A tyrosine on a beta strand, the Y of YIG, marks the binding site on this bacterial GIY-YIG domain-containing protein. Its partner here is a 93-residue minibinder with three helices. All structures and binding outcomes below are computed predictions, and none has been measured.

Target sequence: MFYVYILKSKKDGLCYIGSTNDLKNRFKEHNNGSVFSTKARRPFELIYYEAYKSDHDARKREKNLKLRSKAFAQLKQRIYESLQ

Starting binder: QEPEEPGDVELDDEAVDRVYASMQEIVSDLFAKVKDPDLRAKGLYLILQAYKRRIRKNYSSDPGLAASYAQAHMNAIDTIADEKEEEEEEEAQ

Modelled complex:
Amino acid sequence: MFYVYILKSKKDGLCYIGSTNDLKNRFKEHNNGSVFSTKARRPFELIYYEAYKSDHDARKREKNLKLRSKAFAQLKQRIYESLQ
Amino acid sequence: QEPEEPGDVELDDEAVDRVYASMQEIVSDLFAKVKDPDLRAKGLYLILQAYKRRIRKNYSSDPGLAASYAQAHMNAIDTIADEKEEEEEEEAQ
């Protein structure tokens, strides 16, 4: 399974959106400083994830959530409480 | 007596694409000049903070729009950085 996930930075309040085949390990990596692109934004809270059978489908969803405004806006309506 | 409610303003895709193009130039320049992963991480964070301050100043009367631009900058920076890392990993094979 391939996961698309959303972390919320407690330092800046903004989201990080990514995809992985090992969500538990990837979340630990973001918080222990092993991910250079997010190291300075720690700590993170895992607030949402989706699972896909296809890596291609997961990567496409990740890109849409990052770069297509309607995709993220619709998701924010569904997870409003998690984003507070 | 609701608190001030800056609703997130959805940027259109053209605005998101302009942000992405702008960040691609800046992040690519950083990666061309800096090879150390820890310094790259610091550089990416500093770029984000500089643009967050600029956005907050430019949209001080519209916090919802400012939040949307800040998130778009973050998303673009993260996407570009991940793509650059993948390209460098492929070249190192």

Initially, the binder's first helix meets the target's Leu67 and Arg68, its second touches Phe36 and Ala40, and its third crosses the strand carrying Tyr16. Each round makes substitutions in the current lead, the best binder so far.

Is predicted binding stronger or weaker with Asp17 to Asn and Leu44 to Lys? Weaker. Neutral Asn17 loses the first helix's salt bridge to the target's Arg68, while position 44, on the second helix, has no lasting contact before or after. Either substitution could be responsible, and neither is kept.

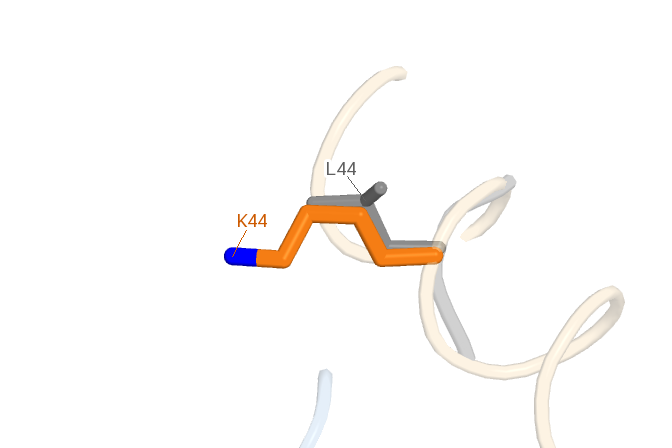
Leu44 to Lys, with the old binder overlaid on the new pose and no target residue near enough to draw; close-ups show old side chains gray, new ones orange and target residues blue. Each close-up shows one of several predicted models, with close polar atoms joined by dashes; the text goes by what most predictions agree on, which may be fewer bonds.

Can Gln71 to Tyr with Met74 to Tyr be regarded as beneficial? No, the pair is predicted to be detrimental. On the third helix, Gln71 had hydrogen-bonded to the backbone of the target's Cys15, and Met74 had rested against Leu14 and Arg41. Two bulky rings may crowd this patch, but the new pose is too uncertain to say. The lead stands.

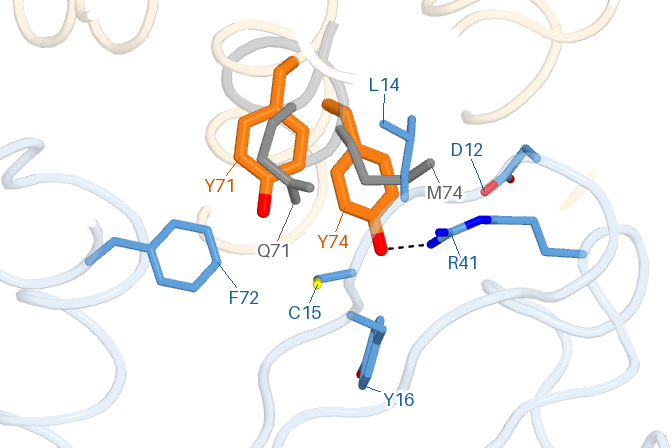
Gln71 to Tyr and Met74 to Tyr, with target residues including Leu14, Cys15 and Arg41.

Do Pro6 to Ala, Asp8 to Gly and Glu91 to Ala enhance modelled binding? No, it is essentially unaltered. In the binder's opening loop, Ala6 gains contact with the target's Tyr80, while Gly8 gives up a salt bridge to Lys76. Position 91 stays off the interface. Gains and losses may cancel, and nothing is retained.

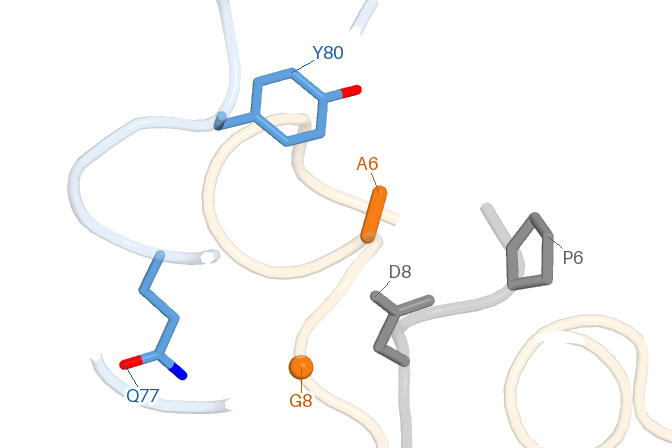
Pro6 to Ala and Asp8 to Gly near the target's Gln77 and Tyr80, with the old binder overlaid on the new pose.

How do Pro37 to Ile and Asp82 to Ser alter the computed interaction? They leave it about the same. Ile37, on the second helix, reaches the target's Phe36, and Ser82, on the third, removes a negative charge near the target's Glu62. Both sound helpful, so the contacts leave this tie unexplained. The lead stays.

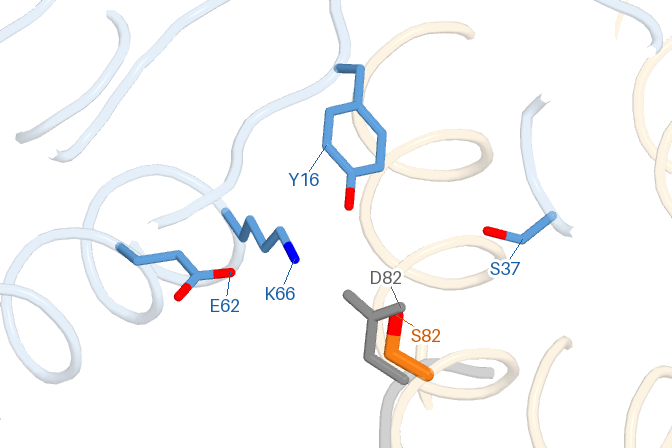
Asp82 to Ser, with the target's Tyr16, Ser37, Glu62 and Lys66.

Do Glu10 to Pro and Asp78 to His make predicted binding stronger or weaker? Stronger. Where the loop's Glu10 touched only the target's Ala73, proline also lies against Ser69 and Lys70. On the third helix, Asp78 had merely grazed the target; histidine nestles against Tyr16, Ser37 and Thr38 and hydrogen-bonds to Arg41 and the Ser37 backbone. Its ring offers both packing surface and polar atoms, which plausibly suits this mixed patch. Credit cannot be divided, and both substitutions enter the lead.

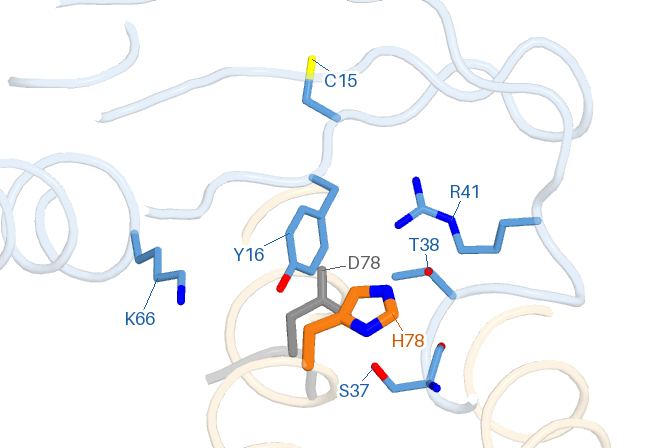
Asp78 to His, with target residues including Tyr16, Ser37, Thr38 and Arg41.

Are Glu4 to Ser, Phe31 to Ile and Pro37 to Gly beneficial together? No, they are detrimental in the prediction. Phe31, on the first helix, had leaned on the target's Phe36, which Pro37 also brushed. Neither replacement holds that contact, and position 4 has none either way. The binder shifts and Pro10 loses its seat. Lost aromatic packing is one possible cause, and all three are dropped.

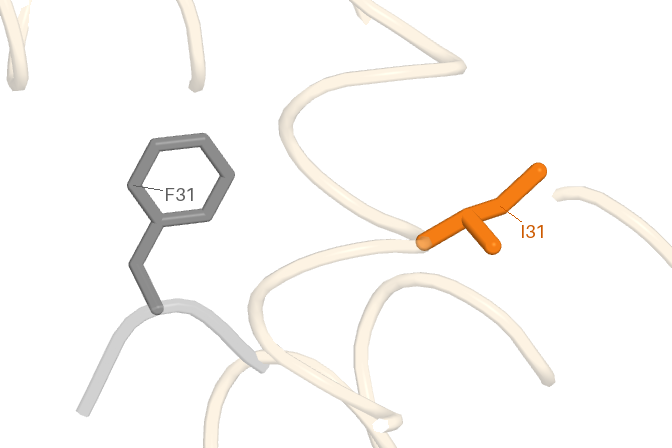
Phe31 to Ile, with the old binder overlaid on the new pose and no target residue within drawing range.

Is modelled binding enhanced by Asp82 to Glu? Yes, and this becomes the current lead. By now Asp82 hydrogen-bonds to the target's Tyr16 and Ser37, and glutamate does the same. Its extra methylene might let the carboxylate reach them more comfortably, though the contacts themselves do not explain the gain.

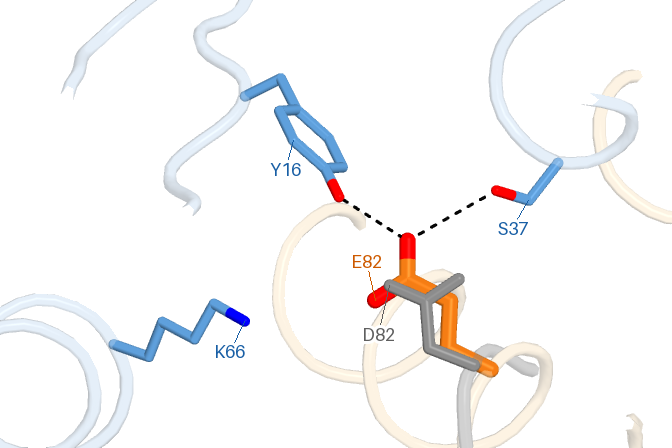
Asp82 to Glu beside the target's Tyr16, Ser37 and Lys66.

What does Leu44 to Asn do to the computed interaction? It diminishes it greatly. In the current lead, Leu44 sits against the target's Ser37. Asparagine loses that contact, the pose moves, and distant Pro10 comes away too. A nonpolar side chain here probably helps seat the second helix, consistent with the earlier setback involving lysine. Leucine stays.

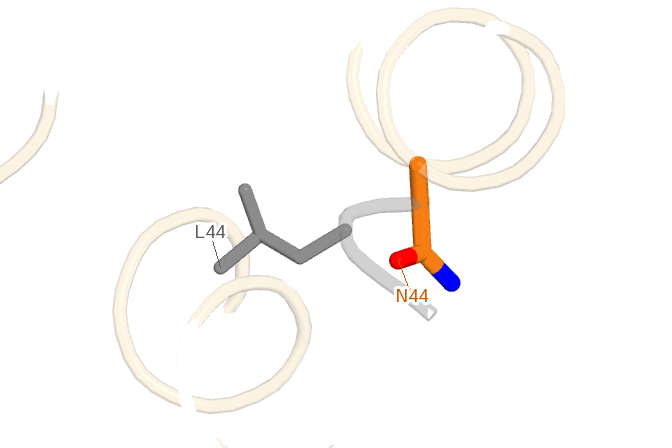
Leu44 to Asn, with the old binder overlaid on the new pose and no target residue close enough to show.

Stronger or weaker: what is predicted for Ala41 to Ser with Asn75 to Phe? Stronger. On the second helix, Ser41 adds a hydroxyl that bonds to the backbone of the target's Phe36, which alanine only skimmed. On the third, position 75 trades a hydrogen bond to the target's Lys66 backbone for packing against Cys15, Ile17, Lys66 and Phe72. That largely greasy pocket seems a natural home for a phenyl ring, though either substitution could drive the gain. Both are carried forward.

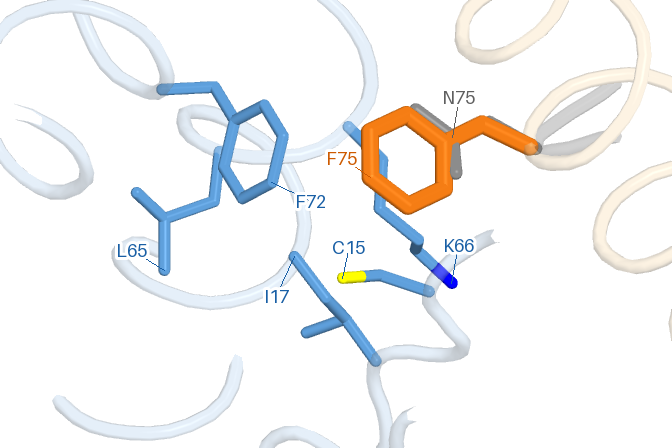
Asn75 to Phe among the target's Cys15, Ile17, Leu65, Lys66 and Phe72.

Does the binder benefit from Lys52 to Ser and Phe75 to Tyr? No, predicted binding falls sharply. Serine lacks the reach that let Lys52, on the second helix, bond to the target's Asp12 backbone and touch Leu14. Tyr75 stays in the pocket but loses the target's Cys15, and its hydroxyl may be costly to bury. The two effects cannot be separated, and the lead is unchanged.

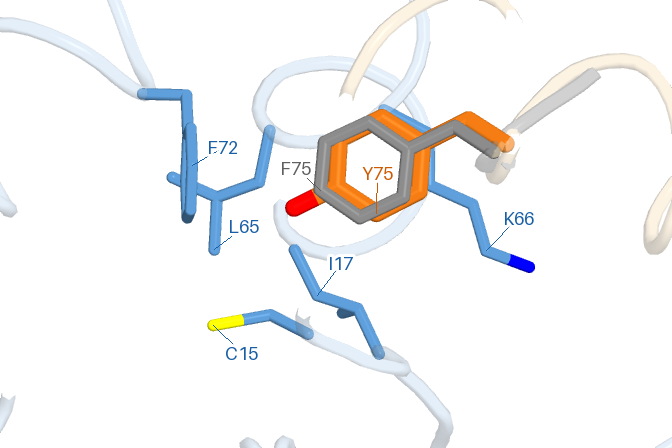
Phe75 to Tyr, with target residues including Cys15, Ile17 and Phe72.

Do Lys33 to Ala and Ala72 to Gln enhance computed binding? No, it hardly moves. Position 33 is off the interface either way. Gln72, on the third helix, gains a hydrogen bond to the target's Lys66 backbone, but the binder's Tyr20 loses its own bond there, suggesting an even exchange. Neither substitution is adopted.

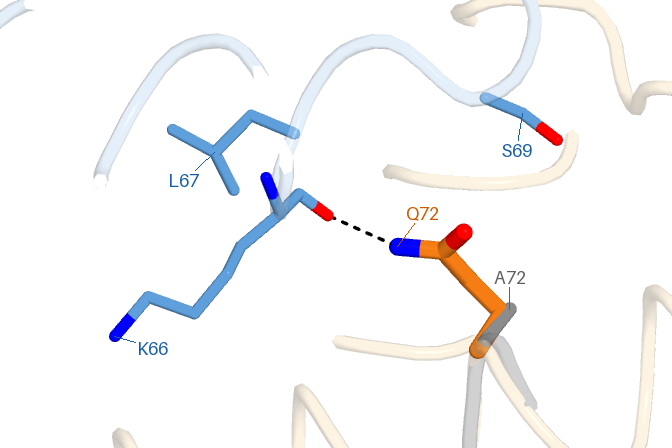
Ala72 to Gln near the target's Lys66, Leu67 and Ser69.

How do Val16 to Pro and Phe75 to Met change the modelled interaction? They weaken it severely. Pro16 still touches the target's Leu67, but proline can distort a helix, and nearby binder residues Asp13 and Tyr20 lose contacts. Flexible Met75 keeps most of the ring's partners but misses the target's Cys15. Either could be costly, and both are discarded.

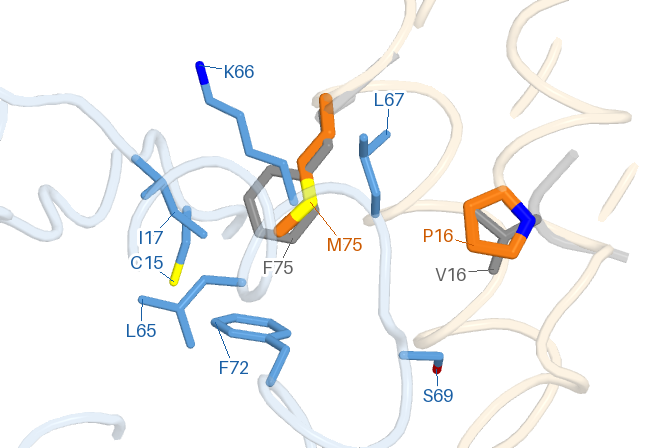
Val16 to Pro and Phe75 to Met, with target residues including Cys15, Ile17, Leu67 and Phe72.

Is predicted binding stronger or weaker with Tyr45 to Phe? Neither; it is about equal. Both rings, projecting from the second helix, lie against the target's Lys11, Ala40 and Arg41, so the hydroxyl appears dispensable. The lead keeps tyrosine.

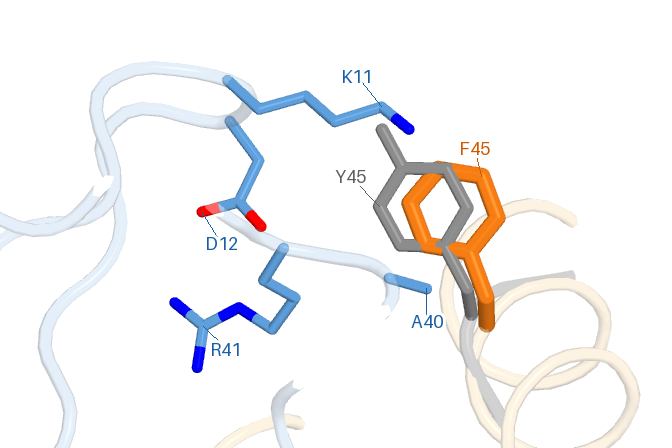
Tyr45 to Phe beside the target's Lys11, Asp12, Ala40 and Arg41.

Can Glu5 to Gln, Lys52 to Asn and Met74 to Tyr be counted as beneficial? No, together they are inconsequential in the prediction. Gln5 loosens the loop's contact with the target's Tyr80, and Asn52 lets go of Asp12 and Leu14. Tyr74 keeps methionine's partners and adds the target's Asp12, perhaps compensating. Its tolerance here casts suspicion on Tyr71 in the second round, although the surrounding binder has since changed. None is kept.

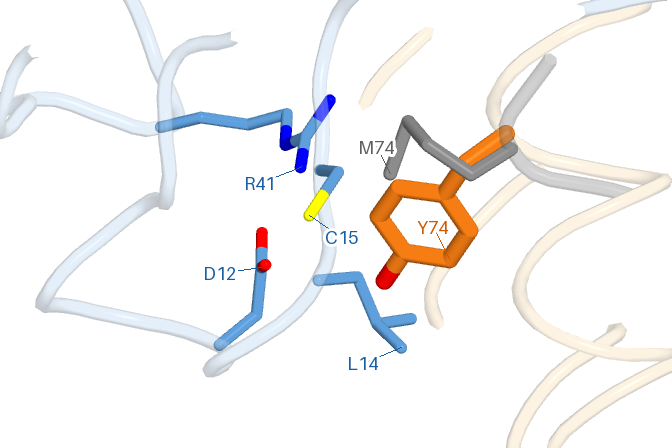
Met74 to Tyr among the target's Asp12, Leu14, Cys15 and Arg41.

Is modelled binding enhanced by Leu48 to Ile, Lys52 to Arg and Ala72 to Gln? Yes, enhanced. On the second helix, Ile48 loses contact with the target's Leu14, while long, positive Arg52 preserves lysine's hold on Leu14 and the Asp12 backbone. Gln72 again takes over the bond to the target's Lys66 backbone. The contacts single out no cause, and all three join the lead.

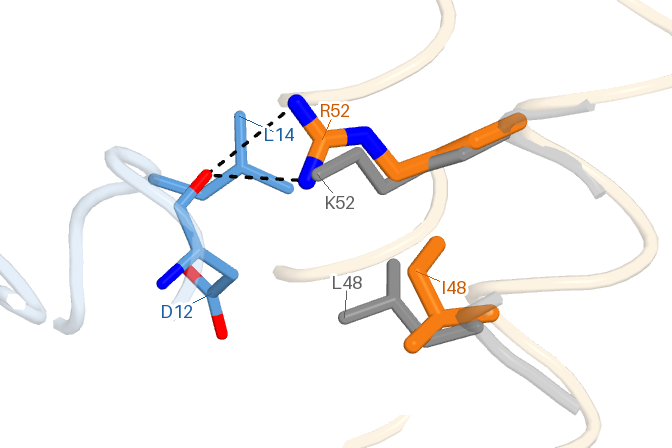
Leu48 to Ile and Lys52 to Arg beside the target's Asp12 and Leu14.

What do His78 to Asn and Glu82 to Asp do to the computed interaction? They leave it essentially unaltered. Asn78 packs less widely but still touches the target's Tyr16 and bonds to Arg41, adding a bond to the Ser37 backbone. Asp82 keeps its bonds to the target's Tyr16 and Ser37. The preserved polar network may explain the tie, and the lead stands.

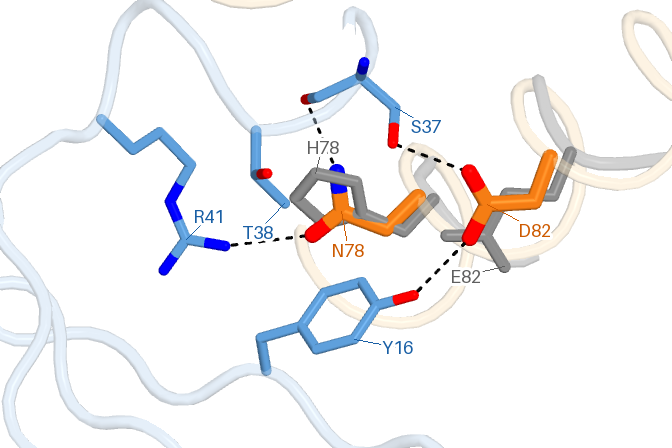
His78 to Asn and Glu82 to Asp, with the target's Tyr16, Ser37, Thr38 and Arg41.

The best design overall comes from round fifteen and is predicted to bind far better than the start. It carries Pro10, Ser41, Ile48, Arg52, Gln72, His78, Glu82 and Phe75.

Final binder: QEPEEPGDVPLDDEAVDRVYASMQEIVSDLFAKVKDPDLRSKGLYLIIQAYRRRIRKNYSSDPGLAASYAQQHMFAIHTIAEEKEEEEEEEAQ

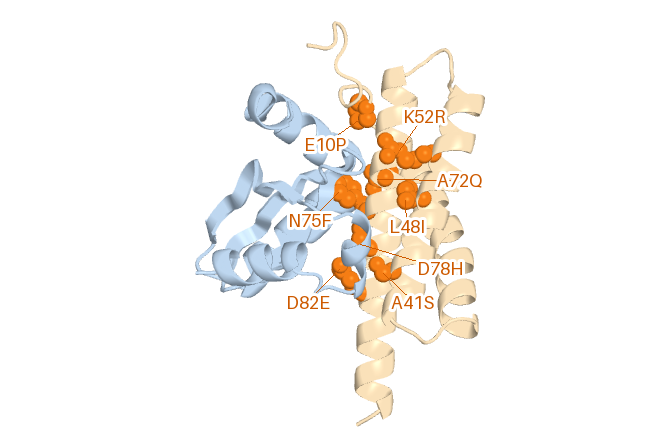
The final complex, with the target pale blue, the binder pale orange and side chains that differ from the start as orange spheres.

For this target, the predictions favor a third helix that combines packing with hydrogen bonds. That means phenylalanine at binder position 75 against the target's Ile17 and Phe72, histidine or asparagine at 78 toward Arg41, and an acid at 82 toward Tyr16 and Ser37, with glutamate ahead when tested alone. Glutamines at 71 and 72 meet exposed target backbone, while 74 accepts methionine or tyrosine.

On the second helix, the favored pattern is serine at 41, leucine at 44, an aromatic ring at 45 and a long basic side chain at 52. Pro10 and Val16 cover the target's surface around Leu67 and Ser69. The clearest thing to avoid is a polar replacement for Leu44. Tyrosine at 71, tyrosine or methionine at 75, proline at 16 and loss of Phe31 also accompany weaker predicted binding, though each was tested only alongside other substitutions.